Case Study: A Minibinder Against a Mor Transcription Activator Family Protein

The target is a Mor transcription activator family protein from Eubacteriales, and the sequence shown may be one domain of it.

Target sequence: MGASIRESQIRLLTPDQKEIAECIGFEAYSKLAAYYGGSRVYVAKLASLELAERDSRIIRDYKAGKTSTAELAARYGVSPRRIREIIKKQQ

Starting binder, 68 residues: SERVWSPGARELAFQISTQLLDEMEAGHIPASDVNLEGFRRMLRTIARQSPEPDRYRRLAARVERFMS

Folding the sequences together gives this model.
């Protein structure tokens, strides 16, 4: 079963990756990302894009000022330490 | 006007193109999922800009096998 790349994941590609994906087609690019994991061929693995999308949501919720790190940990199913790492990386 | 491809972007395109063609030829990615015309055009454009045009022209020839 192949996975397709979502609009929010497209925004996470580097400019070079995005341009190549536009040329060959995003469906083809998505299937390469699903099969190869990105590192050997410089193609982002779909799972890595999903994690980056999750992390972006965590940062957005934190910056909105409505949720503690403990609440974010519970909401997204990740450790409080990982939440703090994600937020620190944005700084 | 024609997109200018940096040396790094050309090498990335070479690696991705090689892998995609390998998967298409193996039957793992159907050609119907691929923008074949866009793929061929990218490779031909890079060939015109590269000091090693033949490496990209050989890839474009592989793409063309799926286009008839």
């Amino acid at each position: 079963m192949g996975a397709s790349i979502r609009e929010s994941q497209i925004r996470l590609l580097t400019p070079d990756q995005k341009e190549i994906a536009e040329c060959i087609g995003f469906e083809a690019y998505s299937k390469l990302a699903a099969y190869y994991g990105g590192s050997r061929v410089y193609v982002a693995k779909l799972a890595s894009l999903e994690l980056a999308e999750r992390d972006s949501r965590i940062i957005r919720d934190y910056k909105a000022g409505k949720t503690s790190t403990a609440e974010l940990a519970a909401r997204y199913g990740v450790s409080p330490r990982r939440i703090r790492e994600i937020i620190k990386k944005q700084q | 006007s024609e997109r200018v491809w940096s040396p790094g972007a050309r090498e990335l395109a070479f690696q991705i193109s090689t892998q995609l063609l390998d998967e298409m030829e193996a039957g793992h990615i159907p050609a119907s999922d691929v923008n074949l015309e866009g793929f061929r055009r990218m490779l031909r454009t890079i060939a015109r800009q590269s000091p090693e045009p033949d490496r990209y022209r050989r890839l474009a020839a592989r793409v063309e096998r799926f286009m008839s």

Every structure and every verdict on binding below was computed by a model, not measured at the bench.

The first edit was F39I, in the binder's second helix. It was predicted to be a regression from the parent sequence. F39 lay against the target's I24, and its backbone hydrogen-bonded with the backbone of C23. I39 kept both contacts, so the contact pattern does not explain the loss. Perhaps the smaller, non-aromatic side chain simply covered I24 less well. The parent sequence was kept.

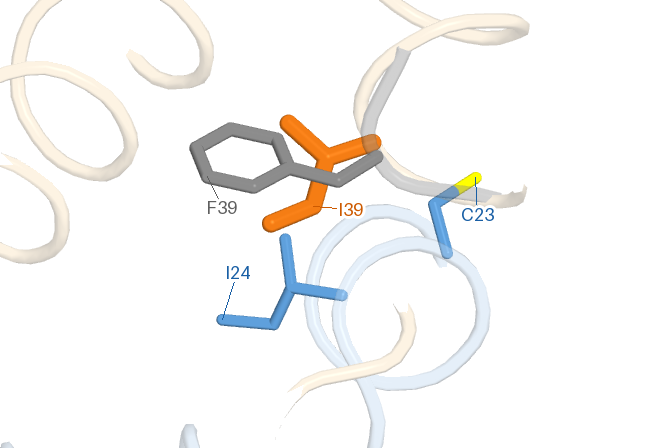
F39I beside target residues C23 and I24, with the old side chain in gray, the new one in orange and the target in blue. Only one of the repeated predictions is pictured each time, with dashes for its possible hydrogen bonds; the text follows the consensus of the predictions, so the two can differ.

The second edit was R3K, in the loop at the start of the binder. With it, predicted binding to the target stayed about where it was. R3 formed salt bridges with D16 and E19 of the target and rested against E19. K3 still touched E19, but neither salt bridge appeared in its model. Lysine keeps the positive charge, which may be why so little changed near these two acids. The edit was not carried forward.

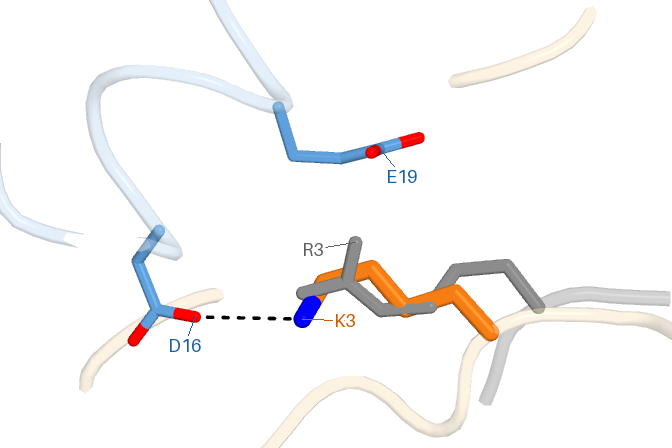
R3K beside target residues D16 and E19.

Next came Q19A, in the first helix. It rendered the binder neither more nor less potent, to a close approximation, by prediction. Q19 touched L32 and Y36 of the target, and the much smaller A19 still touched both. The polar end of the glutamine had made no hydrogen bond here, so its removal probably cost little. The parent sequence stayed as it was.

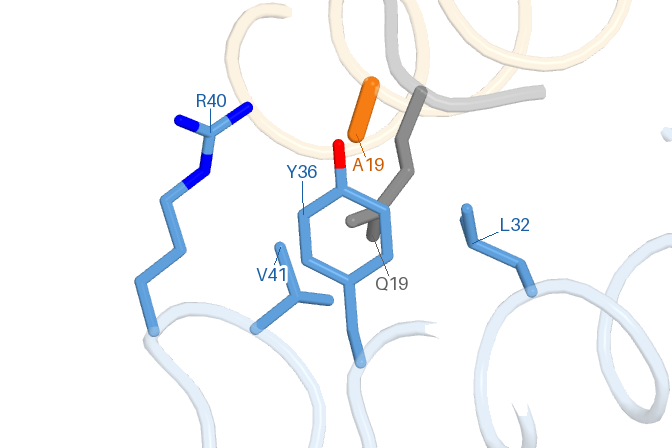
Q19A beside target residues L32, Y36, R40 and V41.

The fourth edit was I16K, also in the first helix. Of the two, the parent sequence was predicted to be the better binder, by a large margin. I16 sat against the target's I20, one greasy side chain on another. The model could not place the K16 design reliably, so its contacts cannot be read. A likely reason for the loss is that a charged lysine suits a hydrophobic neighbor poorly. The parent sequence was kept.

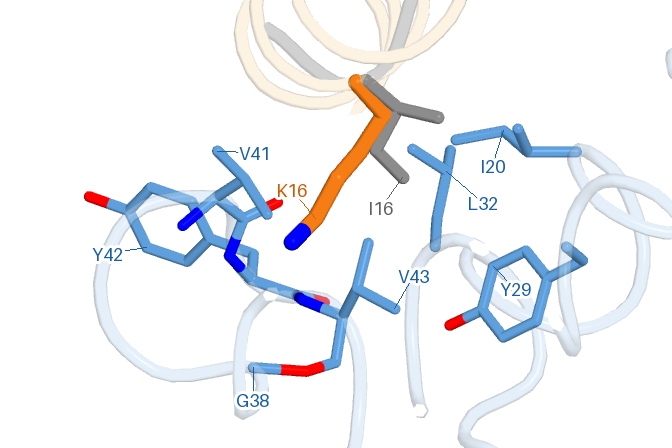
I16K, with the variant laid onto the earlier design's pose, near target residues I20, L32, V41 and Y42.

Two loop edits were then made together, H28Y and D33N. Scoring the pair suggested poorer binding to the target. Residue 28 was only marginally in contact with the target's Y35, before and after. D33 formed a salt bridge with K31, though it also sat near the like-charged E27. N33 kept its backbone hydrogen bond with A28 and its contacts with E27 and K31, but not the salt bridge. Losing that charge pairing may have hurt, despite a new hydrogen bond from Q19 to Y36, but the two edits were not tested apart. Neither was kept.

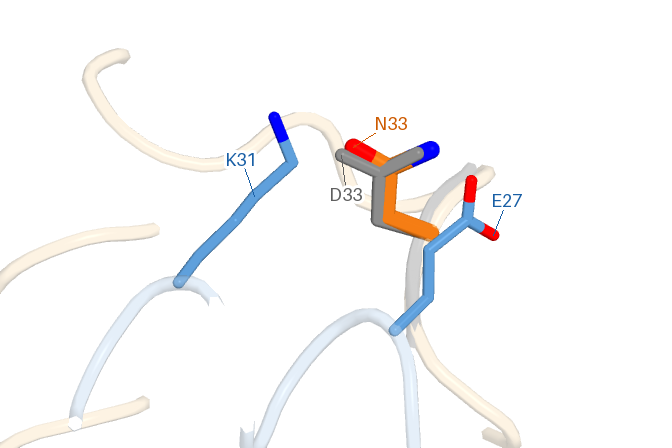
D33N beside target residues E27 and K31.

The sixth design paired Q15H with E23H, both in the first helix. Its predicted binding outperformed that of the parent sequence. Q15 had no steady contact with the target, whereas H15 rested against L49. E23 had touched Y36 and hydrogen-bonded to it. H23 kept the hydrogen bond and now lay against L32 and Y35. The aromatic rings of the histidines may suit these surfaces, though the gain cannot be divided between them. This design became the new parent sequence.

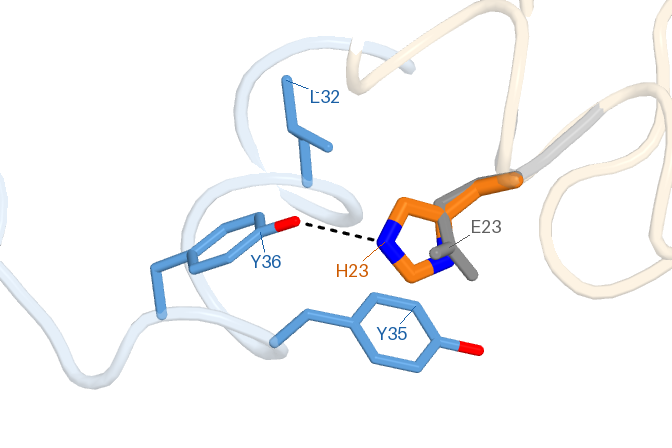
E23H beside target residues L32, Y35 and Y36.

The next pair was L12R and H23A, in the same helix. It was predicted to be a large regression from the parent sequence. L12 had touched D16, I20 and L46 of the target. R12 gained a salt bridge with D16 but lost I20 and L46. A23 kept only contact with Y36, without the hydrogen bond. One new charge pair probably did not repay the lost hydrophobic contact, although H23A may share the blame. The parent sequence was unchanged.

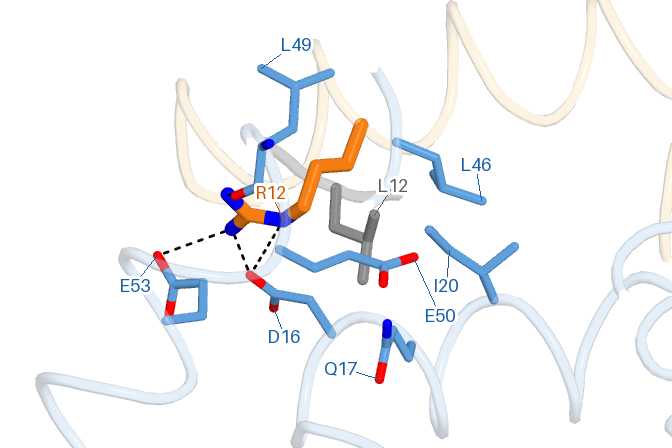
L12R beside target residues D16, I20, L46 and E50.

L12M followed, on its own. With this edit, predicted binding to the target went down. M12 still touched D16 and I20 and added Q17 and Y42, but it no longer reached L46. Nearby, I16, Q19 and L20 each picked up a contact, while H28 lost its own with Y35. The contact list grew, so it does not explain the result by itself, though the loss of L46 may matter. Leucine was retained.

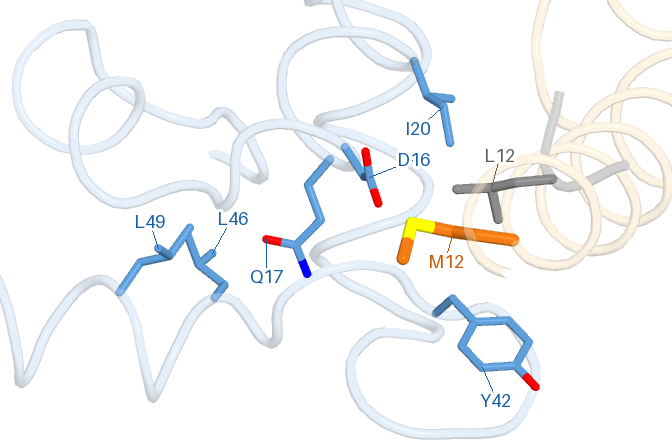
L12M beside target residues D16, I20, Y42 and L46.

The ninth design combined L12T with N35S, the latter in the loop before the second helix. The pair rendered the binder less potent, by prediction. T12 touched I20 and Y42 but lost D16 and L46. N35 had used its side chain to hydrogen-bond to the backbone of C23. S35 lost that bond and its contact with I24, keeping only a backbone-to-backbone hydrogen bond with I24. R3 also lost a salt bridge with E22. Threonine is smaller and more polar than leucine, which may have weakened the contact, but the effects remain entangled. Neither edit was adopted.

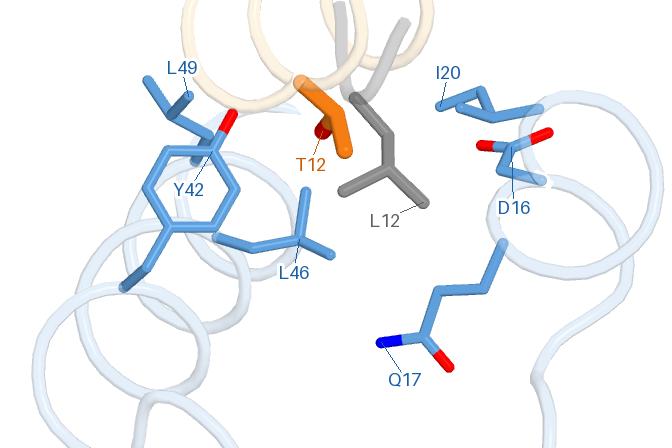
L12T beside target residues D16, I20, Y42 and L46.

G8Y and H23L were tried together next, both in the first helix. Of this design and the parent sequence, neither was predicted to be clearly the better binder. G8 had made only glancing contact with E50, while Y8 lay against L49. L23 kept Y35 and gained contact with Y36, but gave up L32 and the hydrogen bond to Y36. Leucine's hydrophobic contact may have offset the lost bond, though Y8 could have contributed too. The parent sequence was kept.

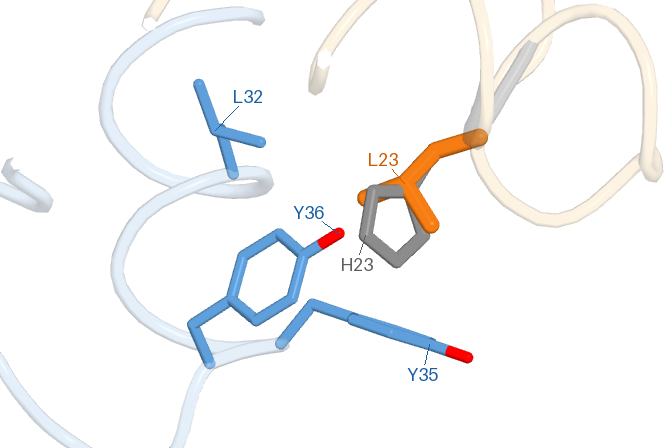
H23L beside target residues L32, Y35 and Y36.

The eleventh edit was A26R, near the end of the first helix. Scoring it suggested better binding to the target. Yet neither A26 nor R26 made a steady contact with the target. The one recorded change was elsewhere, where E11 came to rest against E53. These contacts do not explain the gain. A26R was carried forward into the parent sequence.

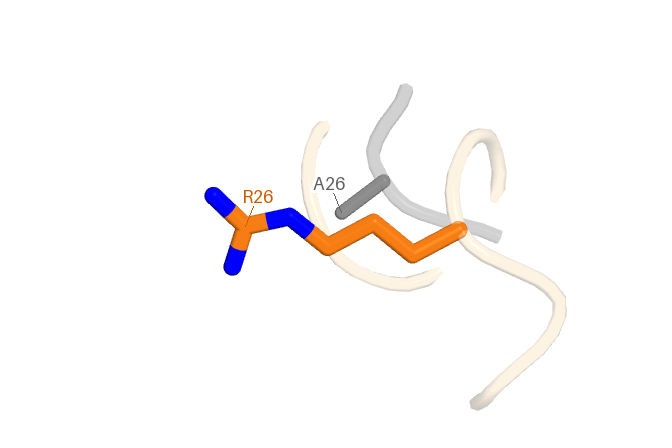
A26R, with no target residue close enough to be drawn.

H15E and H23A were then introduced together. The predicted binding of this design underperformed that of the parent sequence. H15 had lain against L49, whereas E15 touched Y42 instead. H23 had touched L32, Y35 and Y36 and hydrogen-bonded to Y36, while A23 scarcely met Y36. E11 lost its contact with E53, and L12 its contact with L46. Alanine is probably too small to replace the histidine's contacts, but H15E may also have contributed. Both histidines stayed.

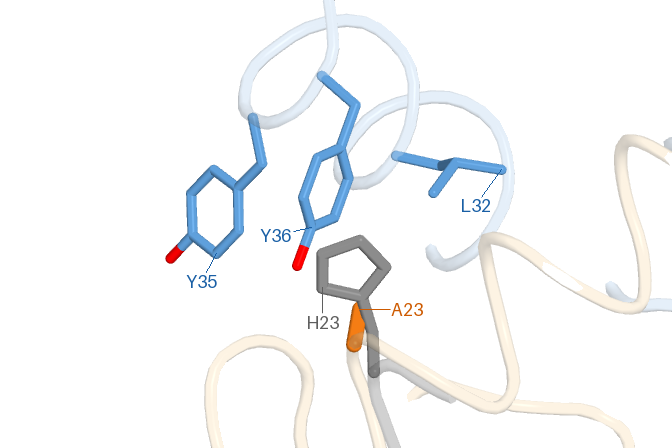
H23A beside target residues L32, Y35 and Y36.

The next pair was H23W and H28M. It was predicted to be a large regression from the parent sequence. W23 touched K31, L32 and Y35 but lost Y36 and the hydrogen bond to it. H28 had touched Y35 and hydrogen-bonded to it through its own backbone, and M28 made no steady contact. H15 also lost L49. Tryptophan's bulk may have disturbed the fit, but the share of each edit is unknown. The parent sequence was kept.

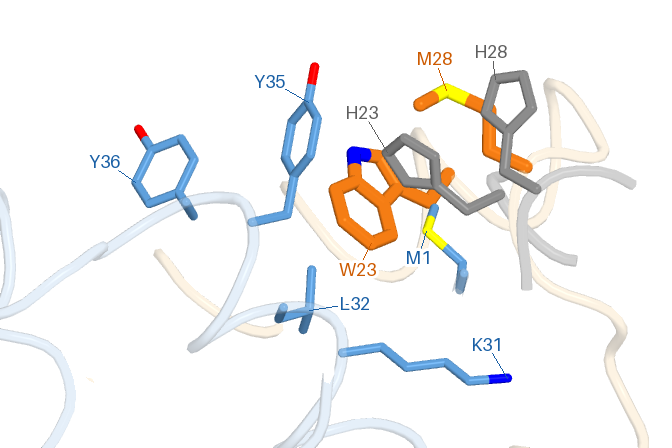
H23W and H28M beside target residues K31, L32, Y35 and Y36.

A13M, in the first helix, was paired with I29W, in the following loop. With both in place, predicted binding to the target went down sharply. A13 had sat against I20, and I29 against K31, L32 and Y35. The model gave no trustworthy placement for the new design, so the replacement contacts are unknown. Both new side chains are larger, and crowding is a plausible cause. Neither edit was retained.

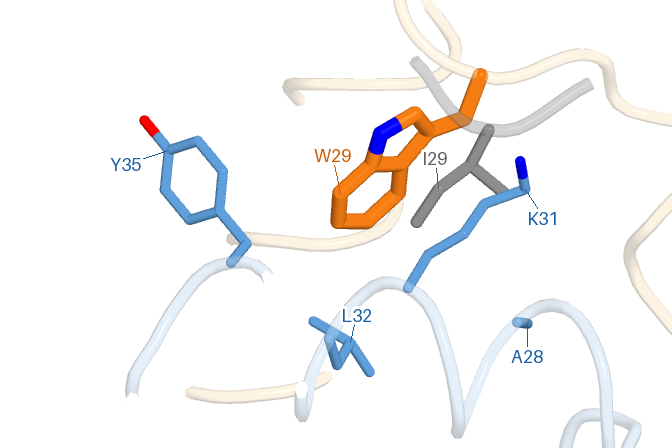
I29W beside target residues A28, K31, L32 and Y35.

R3K returned, this time with A9L at the start of the first helix. The pair rendered the binder less potent, by prediction. K3 kept both the contact and the salt bridge that R3 had made with E19. L9 still touched D16 and added I20. Meanwhile W5 lost E19, and L12 lost Q17 and E50. Since R3K alone had changed little in the earlier background, the larger side chain at position 9 is the likelier culprit, though this is not proven. The parent sequence stood.

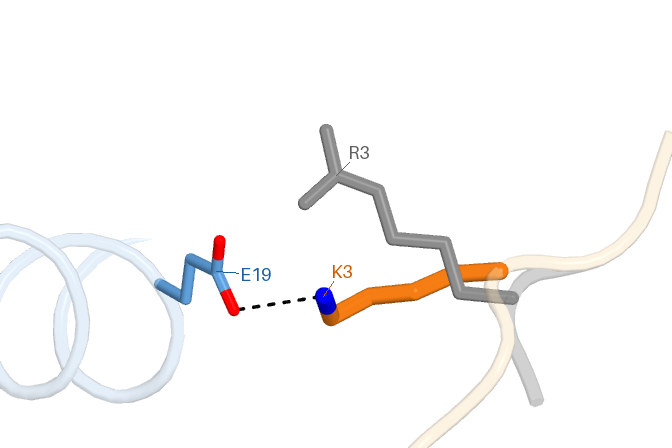
R3K beside target residue E19.

The sixteenth design joined E11K, in the first helix, with E37V, in the second. Of the two, this design was predicted to be a better binder than the parent sequence. E11 had rested against E53 of the target, an acid facing an acid. K11 kept the contact and formed a salt bridge. Residue 37 had no steady target contact before or after. Replacing like charges with opposite ones is a reasonable explanation, but E37V was not tested separately. Both edits entered the parent sequence.

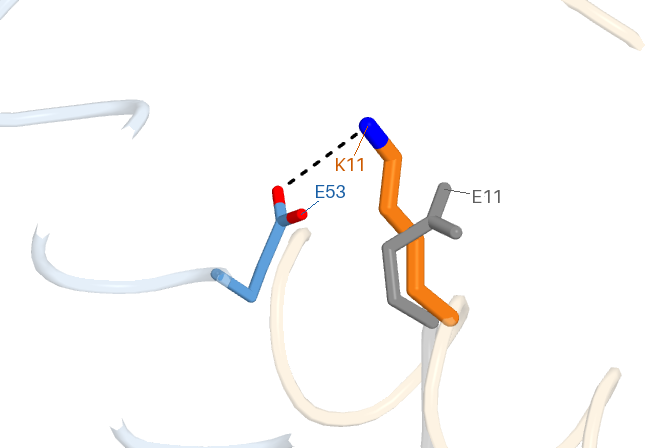
E11K beside target residue E53.

The last pair was L12N and N35A. Scoring it suggested much poorer binding to the target. L12 by now touched D16, Q17, I20, L46 and E50, and the side chain of N35 hydrogen-bonded to the backbone of C23. No reliable placement was obtained for the new design. Asparagine is a polar substitute for a hydrophobic side chain, and alanine cannot make the side-chain hydrogen bond, so either edit could have contributed. The parent sequence was left unchanged.

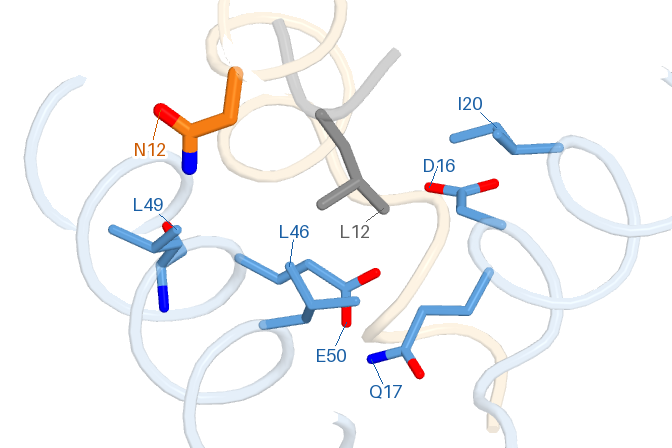
L12N, with the variant laid onto the earlier design's pose, near target residues D16, I20, L46 and E50.

The overall best was therefore the sixteenth design, which carries E11K, Q15H, E23H, A26R and E37V and is predicted to bind far better than the starting binder.

Final binder: SERVWSPGARKLAFHISTQLLDHMERGHIPASDVNLVGFRRMLRTIARQSPEPDRYRRLAARVERFMS

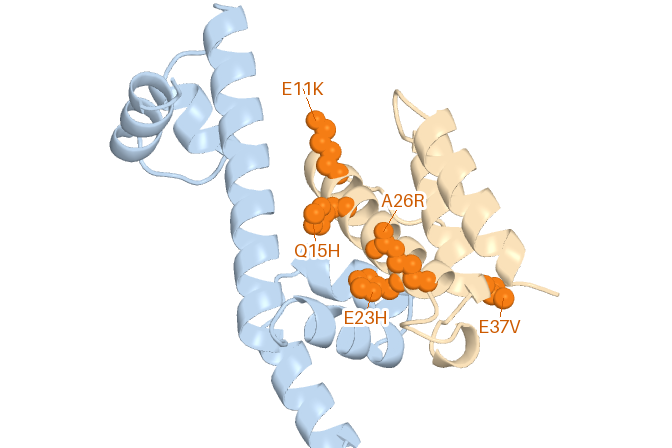
The whole final complex, with the target in pale blue, the binder in pale orange and the side chains that differ from the start as orange spheres.

For this target, the predictions favor a first binder helix with a hydrophobic face. Position 12 wants leucine, against I20 and L46: methionine alone was worse, and arginine, threonine and asparagine all fell short in paired edits. Position 16 wants a hydrophobic side chain against I20, not lysine. Position 23 favors histidine beside L32, Y35 and Y36. Leucine was tolerated alongside G8Y, while alanine and tryptophan appeared only in losing pairs. Histidine at 15 looks useful near L49, though it was never isolated.

Charge should complement the target's acids. Lysine at 11 probably suits E53, and either arginine or lysine seems acceptable at 3, near D16 and E19. In the loop, D33 opposite K31 and N35 at the backbone of C23 look worth keeping, though both were tested only within pairs. F39 is preferred over isoleucine against I24, while position 19 tolerates alanine. Larger side chains at 9, 13 and 29 are best approached cautiously, since each appeared in a losing pair. The benefit of arginine at 26 remains unexplained.